Target, the GrdX protein from Lactobacillales: MKIITNNPLVAKEIDNIPIDFIEGSYRDVLLKAHRDIVENSYALLTHPLSGSIKPNETVYKSIIVAPQKSHSVDMESLVIVEKAIDVYDHFQEMRKTPDWNERILEDFAVVDFHIIQGAISQIQVPPRYL

Starting antibody Fv, numbered sequentially along each chain: VH: EVQLVESGGGLVKPGGSLKLSCTASGFTSEFDVMSWVRQTPEKRLEWVAFIYLVGDPTYYPDTVKGRFTISRDNAENTLYLQMSSLKSEDTAIYYCAREVDSAREYWGLGTTLTVSS VL: DIQMTQSPSSLSASLGGRVTITCKASQDISKRLAWYQHKPGKGPRLLIHYASLLLPGIPSRFSGSGSGRDYSFSISNLEPEDVATYYCLQRKPPRSFGAGTKLELK

Structure prediction before any mutation:
Amino acid sequence: MKIITNNPLVAKEIDNIPIDFIEGSYRDVLLKAHRDIVENSYALLTHPLSGSIKPNETVYKSIIVAPQKSHSVDMESLVIVEKAIDVYDHFQEMRKTPDWNERILEDFAVVDFHIIQGAISQIQVPPRYL
Amino acid sequence: EVQLVESGGGLVKPGGSLKLSCTASGFTSEFDVMSWVRQTPEKRLEWVAFIYLVGDPTYYPDTVKGRFTISRDNAENTLYLQMSSLKSEDTAIYYCAREVDSAREYWGLGTTLTVSS
Amino acid sequence: DIQMTQSPSSLSASLGGRVTITCKASQDISKRLAWYQHKPGKGPRLLIHYASLLLPGIPSRFSGSGSGRDYSFSISNLEPEDVATYYCLQRKPPRSFGAGTKLELK
């Protein structure tokens, strides 16, 4: 599995999962996830939207994907990422992401980092018999 | 199993207003999409409104933009279509549809709107 | 809004035969195209998503292809239950349908 992210805090602090770092926008992260799903048979392990943060408020997003054994497109992942791009574009049409100062950008980076760190913990629980 | 039941159709004069309702049973997800789709007497289909349940962005084609408003009530698990400035061209069977993350779609049986003098 | 031109408006074909329906978009829709089957008294049924991906439970005799603005849909080994009207739908918001193709058996 790998993390697709534009968040430099995630790229800096997470060293045990491959990082696919995107020098670009939230939308560029979504487009890379879409391309990996369609072209490279990846599936989403995390949702590309947050219910708690509007996609025109933050500049940062991290998404965890994993390759499938199947070489077919994962239709559920494709539907989810298509919807996410549509929602992102709609919010950007209503209001562009503000030109945040560095402190607010750092806060958004930390929020994204905590969300993805929690998701990693959920994914990495080993399936062991007790 | 998800079931969708539309209601509120009827006969309305041109220029009038009407509100359609769609009650969903079964399940709810914040990432679903809900829609209104109409079939005209000429058997044409038109996707007249949809709403993403994440953040509630809404979409309308030019044919109804400014006249129709889609909305929802999560507590009642109900979708609405408020229609105003109705025209004879709005005469149709109106279907409610729900799209879930698995690309699965659920459709109601429709409710009929007739706009006539 | 994106306009969809669907052809033909009607088809008549024999059991076991093959038919092809086309849709052309007024602009690039990047494979964001679905195919629906609609029978009287029922809601539309989604058959194909993303131009070529069959939904679970849809027979492999249904197929779709295309990219950019140009898309096609085919049914092989026609069966009696395939009598319906078929629609393309482009899925860039706002969504729009083609005019439909009524399929009848000879």

Every structure and outcome below was a model's prediction, and none came from an experiment.

## Mutant 1: heavy-chain 103

With phenylalanine in place of heavy-chain Ala103, predicted association with the target deteriorated sharply relative to the starting design, the first incumbent. The alanine, in CDR-H3, had rested against target Met75. The mutant could not be placed on the target reliably, so its contacts were unknown. A site that suited a methyl group may have had no room for a ring.

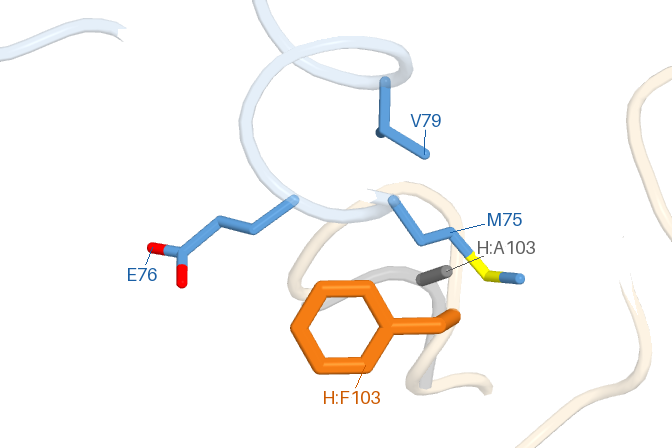
Phenylalanine in place of heavy-chain Ala103, overlaid on the earlier pose near target Met75, Glu76 and Val79, with the old side chain gray, the new one orange and target residues blue. These views use one predicted model apiece and draw its polar contacts as dashes; the description keeps to bonds found in a majority of the models.

## Mutant 2: light-chain 54 and 55

When arginine was present in place of light-chain Leu54 and isoleucine in place of light-chain Leu55, the binder's modelled hold loosened greatly. In this part of CDR-L2, position 54 only grazed target Met75 before and after, while position 55 went from solid to marginal contact with it. Heavy-chain Tyr59 lost its hydrogen bond to the backbone of target Asp86, and heavy-chain Glu99 gained a backbone hydrogen bond with target Lys83. The loss could not be assigned to either mutation alone.

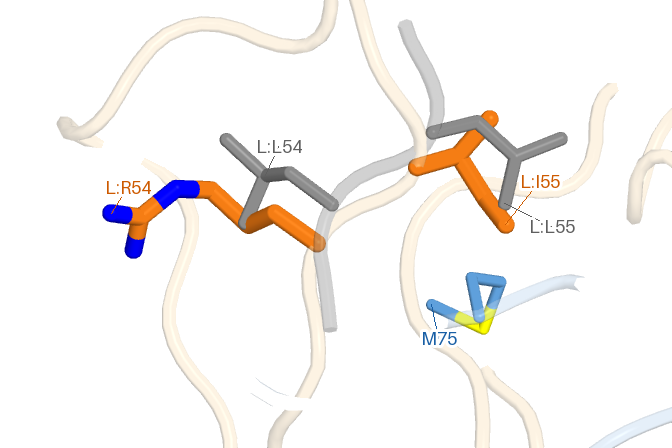
Arginine in place of light-chain Leu54 and isoleucine in place of light-chain Leu55, with target Met75.

## Mutant 3: light-chain 55

After phenylalanine was put in place of light-chain Leu55, the binder was predicted to hold on far more loosely than the incumbent. The leucine had lain against target Met75, but the mutant gave no trustworthy complex. The ring was nonpolar too, so its bulk and rigidity were the likelier problem.

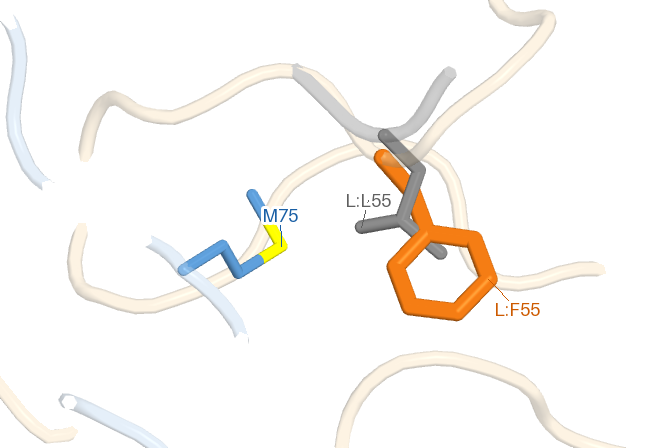
Phenylalanine in place of light-chain Leu55, overlaid on the earlier pose beside target Met75.

## Mutant 4: light-chain 53

For valine in place of light-chain Leu53, the computed effect on binding was strongly unfavorable. The CDR-L2 leucine had spanned target Val73 and Met75, whereas the shorter valine kept only Met75. Light-chain His49, in the framework, also lost contact with target Val79. Covering this nonpolar patch appeared to take a side chain with more reach.

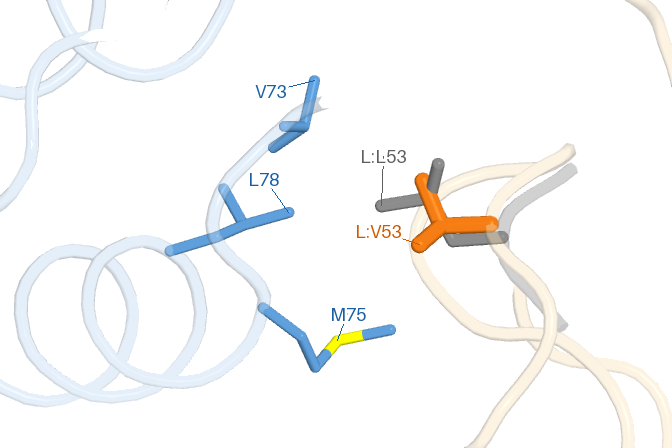
Valine in place of light-chain Leu53, with target Val73, Met75 and Leu78.

## Mutant 5: heavy-chain 57

The sequence containing threonine in place of heavy-chain Pro57 was predicted to bind much more loosely. The CDR-H2 proline had nestled against Val87, His90 and Phe91 on a target helix. No dependable binding arrangement emerged for the mutant. Threonine's hydroxyl was plausibly a poor match for this largely nonpolar surface.

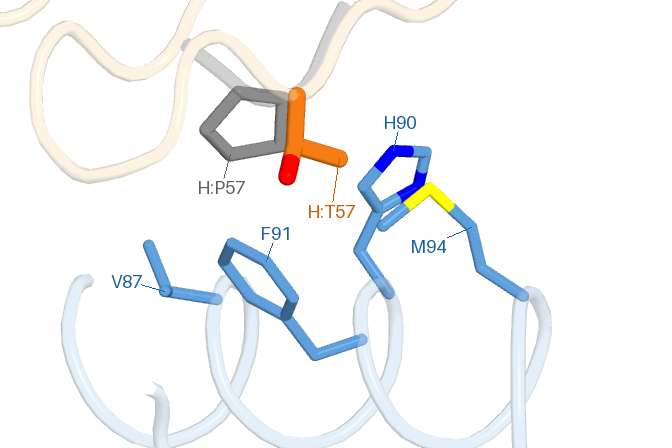
Threonine in place of heavy-chain Pro57, overlaid on the earlier pose near target Val87, His90, Phe91 and Met94.

## Mutant 6: heavy-chain 54

As for isoleucine in place of heavy-chain Val54, the mutant bound more tightly in the prediction and became the incumbent. The CDR-H2 valine had only skimmed target Leu49 and Val87. Isoleucine made full contact with both and reached target Gly51. Its extra carbon probably closed a small gap between the target's loop and helix while keeping valine's branched, nonpolar character.

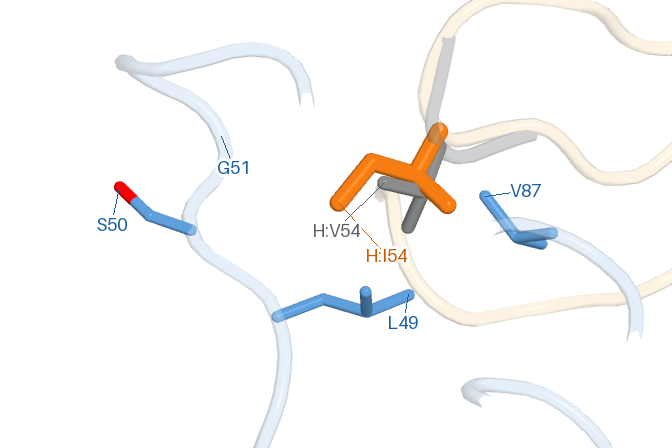
Isoleucine in place of heavy-chain Val54, with target Leu49, Ser50, Gly51 and Val87.

## Mutant 7: heavy-chain 55 and light-chain 55

With tyrosine in place of heavy-chain Gly55 and isoleucine in place of light-chain Leu55, predicted association improved, and both mutations joined heavy-chain Ile54 in the new incumbent. The CDR-H2 glycine had scarcely met target Phe91. Tyrosine lay against target Phe91, Lys54 and Pro55 and hydrogen-bonded to the backbone of target Gly51, pairing a broad ring surface with a polar tip. Heavy-chain Phe31 also gained a backbone hydrogen bond with target Lys83.

The light-chain isoleucine again weakened contact with target Met75. Tyrosine therefore looked the likelier contributor, although this pair did not isolate it. Isoleucine's presence here also shifted suspicion for mutant 2 toward light-chain Arg54.

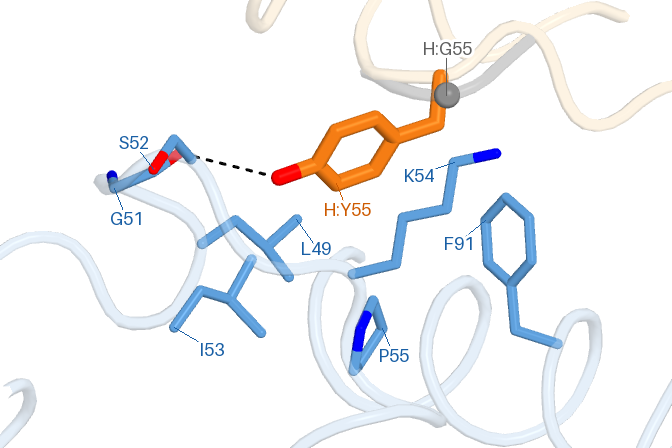
Tyrosine in place of heavy-chain Gly55, with target residues including Gly51, Lys54, Pro55 and Phe91.

## Mutant 8: heavy-chain 57

With leucine present in place of heavy-chain Pro57, the modelled hold stayed about the same, and the incumbent stood. Leucine kept proline's contacts with target Val87, His90 and Phe91. Heavy-chain Tyr55 traded target Pro55 for Val87, heavy-chain Tyr59 gained a hydrogen bond to target His90, and light-chain Arg32 settled against target Glu82. Considered alongside threonine, this suggested that nonpolar surface mattered more here than proline's ring.

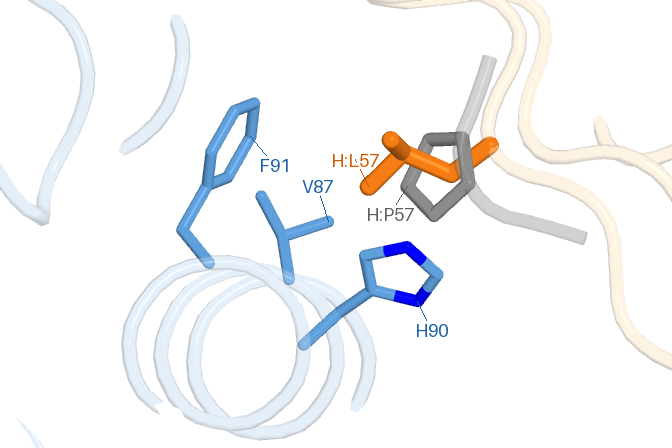
Leucine in place of heavy-chain Pro57, with target Val87, His90 and Phe91.

## Mutant 9: heavy-chain 33

After isoleucine was put in place of heavy-chain Val33, the binder was expected to hold on about as tightly as the incumbent, which was kept. Both residues at this CDR-H1 position leaned on target Lys83, whose hydrocarbon stem can suit a nonpolar neighbour. The added carbon found no new partner, and heavy-chain Ile54 lost contact with target Leu49.

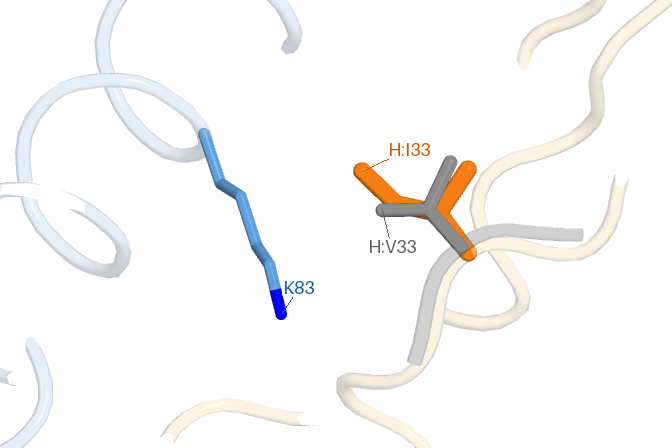
Isoleucine in place of heavy-chain Val33, with target Lys83.

## Mutant 10: heavy-chain 31

For tyrosine in place of heavy-chain Phe31, the computed effect on binding was essentially nil, and phenylalanine stayed. Either ring at this CDR-H1 position sat against target His47, and the backbone hydrogen bond with target Lys83 persisted. The hydroxyl made no new bond to the target, which probably explained the indifference.

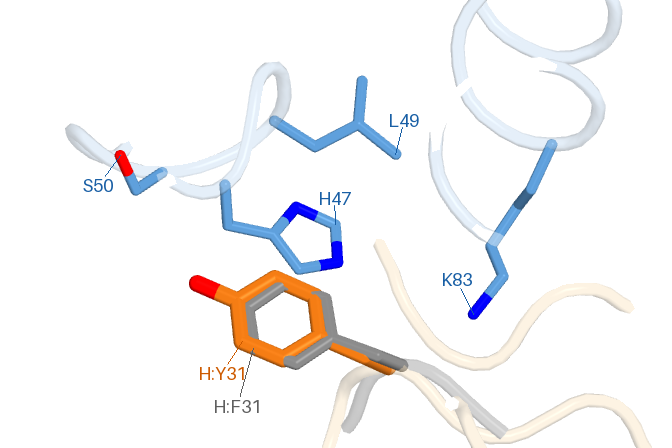
Tyrosine in place of heavy-chain Phe31, with target His47, Leu49, Ser50 and Lys83.

## Mutant 11: heavy-chain 31 and light-chain 55

The sequence containing tyrosine in place of heavy-chain Phe31 and leucine in place of light-chain Ile55 bound with about the same predicted tightness, and neither mutation was adopted. Tyrosine kept the contacts with target His47 and Lys83 and added target Leu49. The restored leucine regained firm contact with target Met75. Since the tyrosine alone had been neutral, leucine and isoleucine seemed interchangeable here, pointing to heavy-chain Tyr55 as the source of mutant 7's gain.

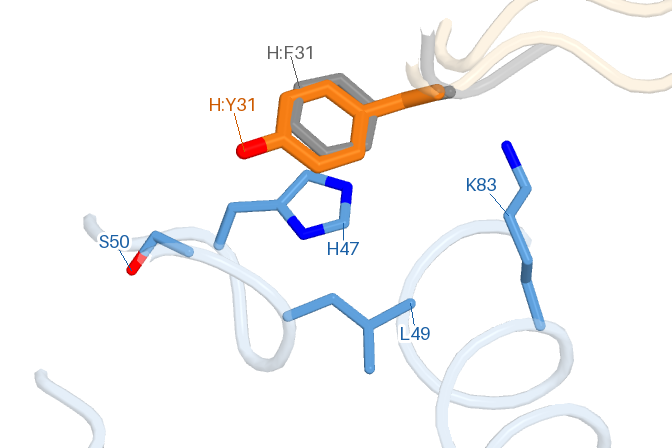
Tyrosine in place of heavy-chain Phe31 in mutant 11, with target His47, Leu49, Ser50 and Lys83.

## Mutant 12: heavy-chain 31 and 57

As for tyrosine in place of heavy-chain Phe31 together with leucine in place of heavy-chain Pro57, predicted binding matched the incumbent's, and the pair was dropped. Both positions kept their partners, with the tyrosine again adding target Leu49. Heavy-chain Tyr59 gained a hydrogen bond to target His90, while heavy-chain Tyr55 picked up target Val87 but let go of target Lys54 and Pro55. Two individually neutral mutations stayed neutral together, perhaps because gains and losses offset.

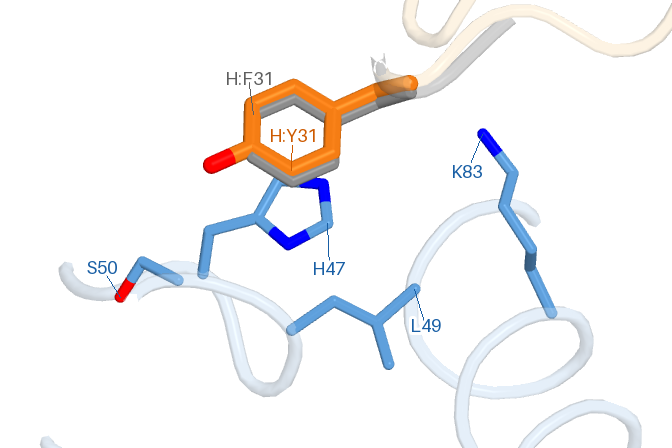
Tyrosine in place of heavy-chain Phe31 in mutant 12, with target His47, Leu49, Ser50 and Lys83.

## Mutant 13: heavy-chain 58

With asparagine in place of heavy-chain Thr58, predicted association held steady, and threonine was retained. Both residues at this CDR-H2 position only brushed target His90. Exchanging small polar side chains on the rim of the interface presumably changed little that the target encountered.

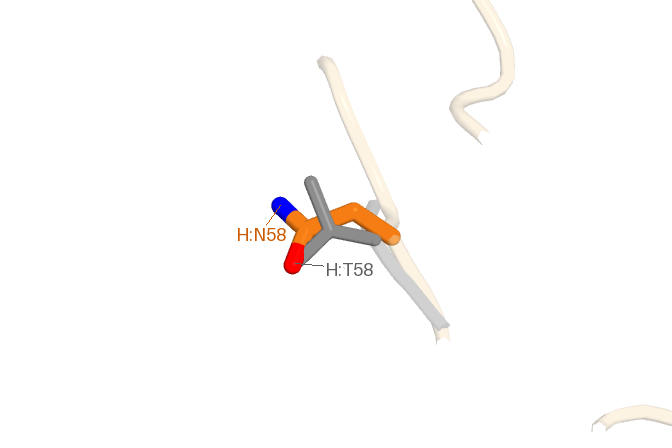
Asparagine in place of heavy-chain Thr58, with no target residue near enough to be drawn.

## Mutant 14: heavy-chain 101

When glutamate was present in place of heavy-chain Asp101, the modelled hold was about unchanged, and the incumbent remained. In the incumbent, this CDR-H3 aspartate hydrogen-bonded to target His47, touched target Ile80 and formed a salt bridge with target Lys83. Glutamate preserved all of these but brought its negative charge near target Glu76. The shared carboxylate apparently did the work, and extra length offered no advantage.

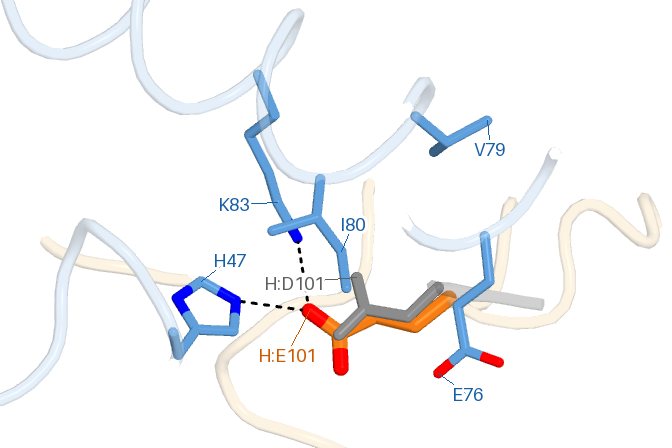
Glutamate in place of heavy-chain Asp101, with target His47, Glu76, Val79, Ile80 and Lys83.

## Mutant 15: heavy-chain 55 and 103

After lysine was put in place of heavy-chain Tyr55 and glutamate in place of heavy-chain Ala103, the binder was predicted to hold on far more loosely than the incumbent, which stood. Tyrosine had engaged target Gly51, Lys54, Pro55 and Phe91, and alanine had touched target Met75. The mutant's placement was too uncertain to yield contacts. Lysine removed the ring and might have been repelled by target Lys54, while glutamate might have crowded target Met75 or been repelled by target Glu76. Either mutation could have been responsible.

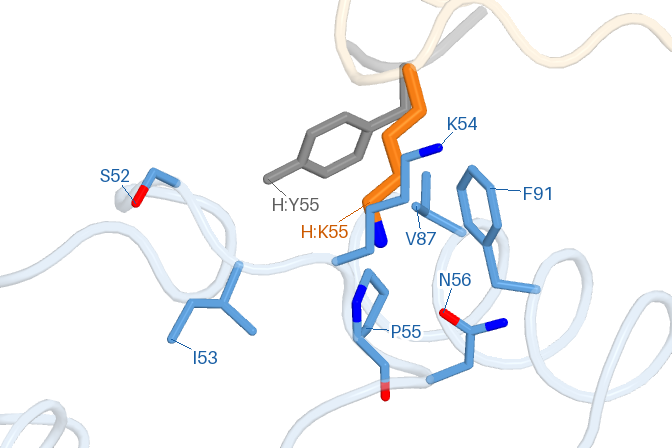
Lysine in place of heavy-chain Tyr55, overlaid on the earlier pose near target residues including Lys54, Pro55, Val87 and Phe91.

## Mutant 16: light-chain 53

For tyrosine in place of light-chain Leu53, the computed effect on binding was negligible, and leucine stayed. Unlike valine, tyrosine reached both target Val73 and Met75, supporting the idea that reach mattered. Heavy-chain Tyr55 gained contacts with target Leu49, Gly51 and Val87. Against that, heavy-chain Ala103 lost target Met75, light-chain Tyr50 lost target Val38, and light-chain His49 lost its hydrogen bond to target Glu82.

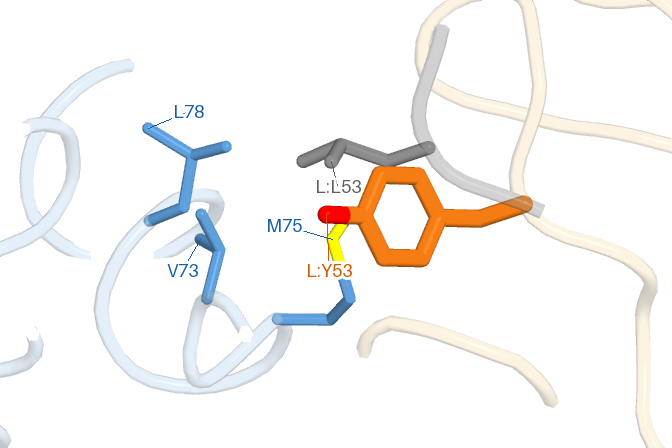
Tyrosine in place of light-chain Leu53, with target Val73, Met75 and Leu78.

## The best design and what the target favored

Mutant 7 was the best overall, with a confidently modelled interface and predicted binding far better than the start's. It carried isoleucine in place of heavy-chain Val54, tyrosine in place of heavy-chain Gly55 and isoleucine in place of light-chain Leu55.

Final sequence: VH: EVQLVESGGGLVKPGGSLKLSCTASGFTSEFDVMSWVRQTPEKRLEWVAFIYLIYDPTYYPDTVKGRFTISRDNAENTLYLQMSSLKSEDTAIYYCAREVDSAREYWGLGTTLTVSS VL: DIQMTQSPSSLSASLGGRVTITCKASQDISKRLAWYQHKPGKGPRLLIHYASLLIPGIPSRFSGSGSGRDYSFSISNLEPEDVATYYCLQRKPPRSFGAGTKLELK

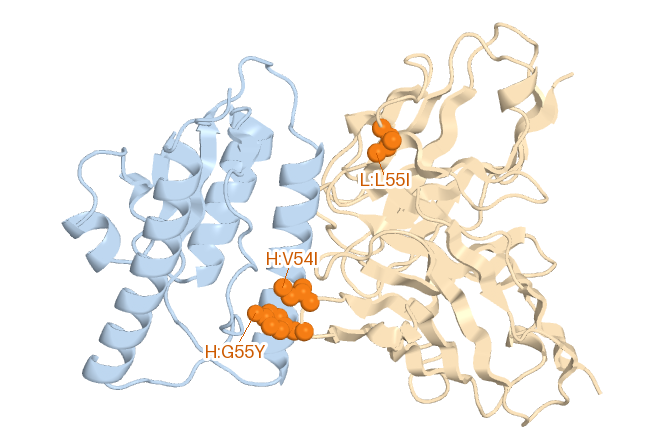
The whole final complex, with the target pale blue, the binder pale orange and the side chains that differ from the start as orange spheres.

The predictions favored filling the space between the target's Leu49–Pro55 loop and the helix bearing Val87 and Phe91. That meant isoleucine at heavy-chain 54, tyrosine at heavy-chain 55 and nonpolar proline or leucine at heavy-chain 57. Around target Met75, they favored small alanine at heavy-chain 103, leucine or isoleucine at light-chain 55, and leucine or tyrosine at light-chain 53, long enough to reach target Val73.

Target Lys83 and His47 were suited by an acid at heavy-chain 101 and an aromatic ring at heavy-chain 31, with valine or isoleucine at heavy-chain 33 against the lysine. Other contacts were never tested by mutation. Light-chain Arg32 formed salt bridges with target Glu82 and Asp86, heavy-chain Tyr52 and Tyr59 hydrogen-bonded to that aspartate, and light-chain Pro93 touched it. Light-chain His49 and Tyr50 covered target Val38, Met75, Leu78 and Val79.

The predictions disfavored phenylalanine at heavy-chain 103 or light-chain 55, valine at light-chain 53 and threonine at heavy-chain 57. They also cast doubt on arginine at light-chain 54, lysine at heavy-chain 55 and glutamate at heavy-chain 103, although each of those charged residues was tried only alongside another mutation.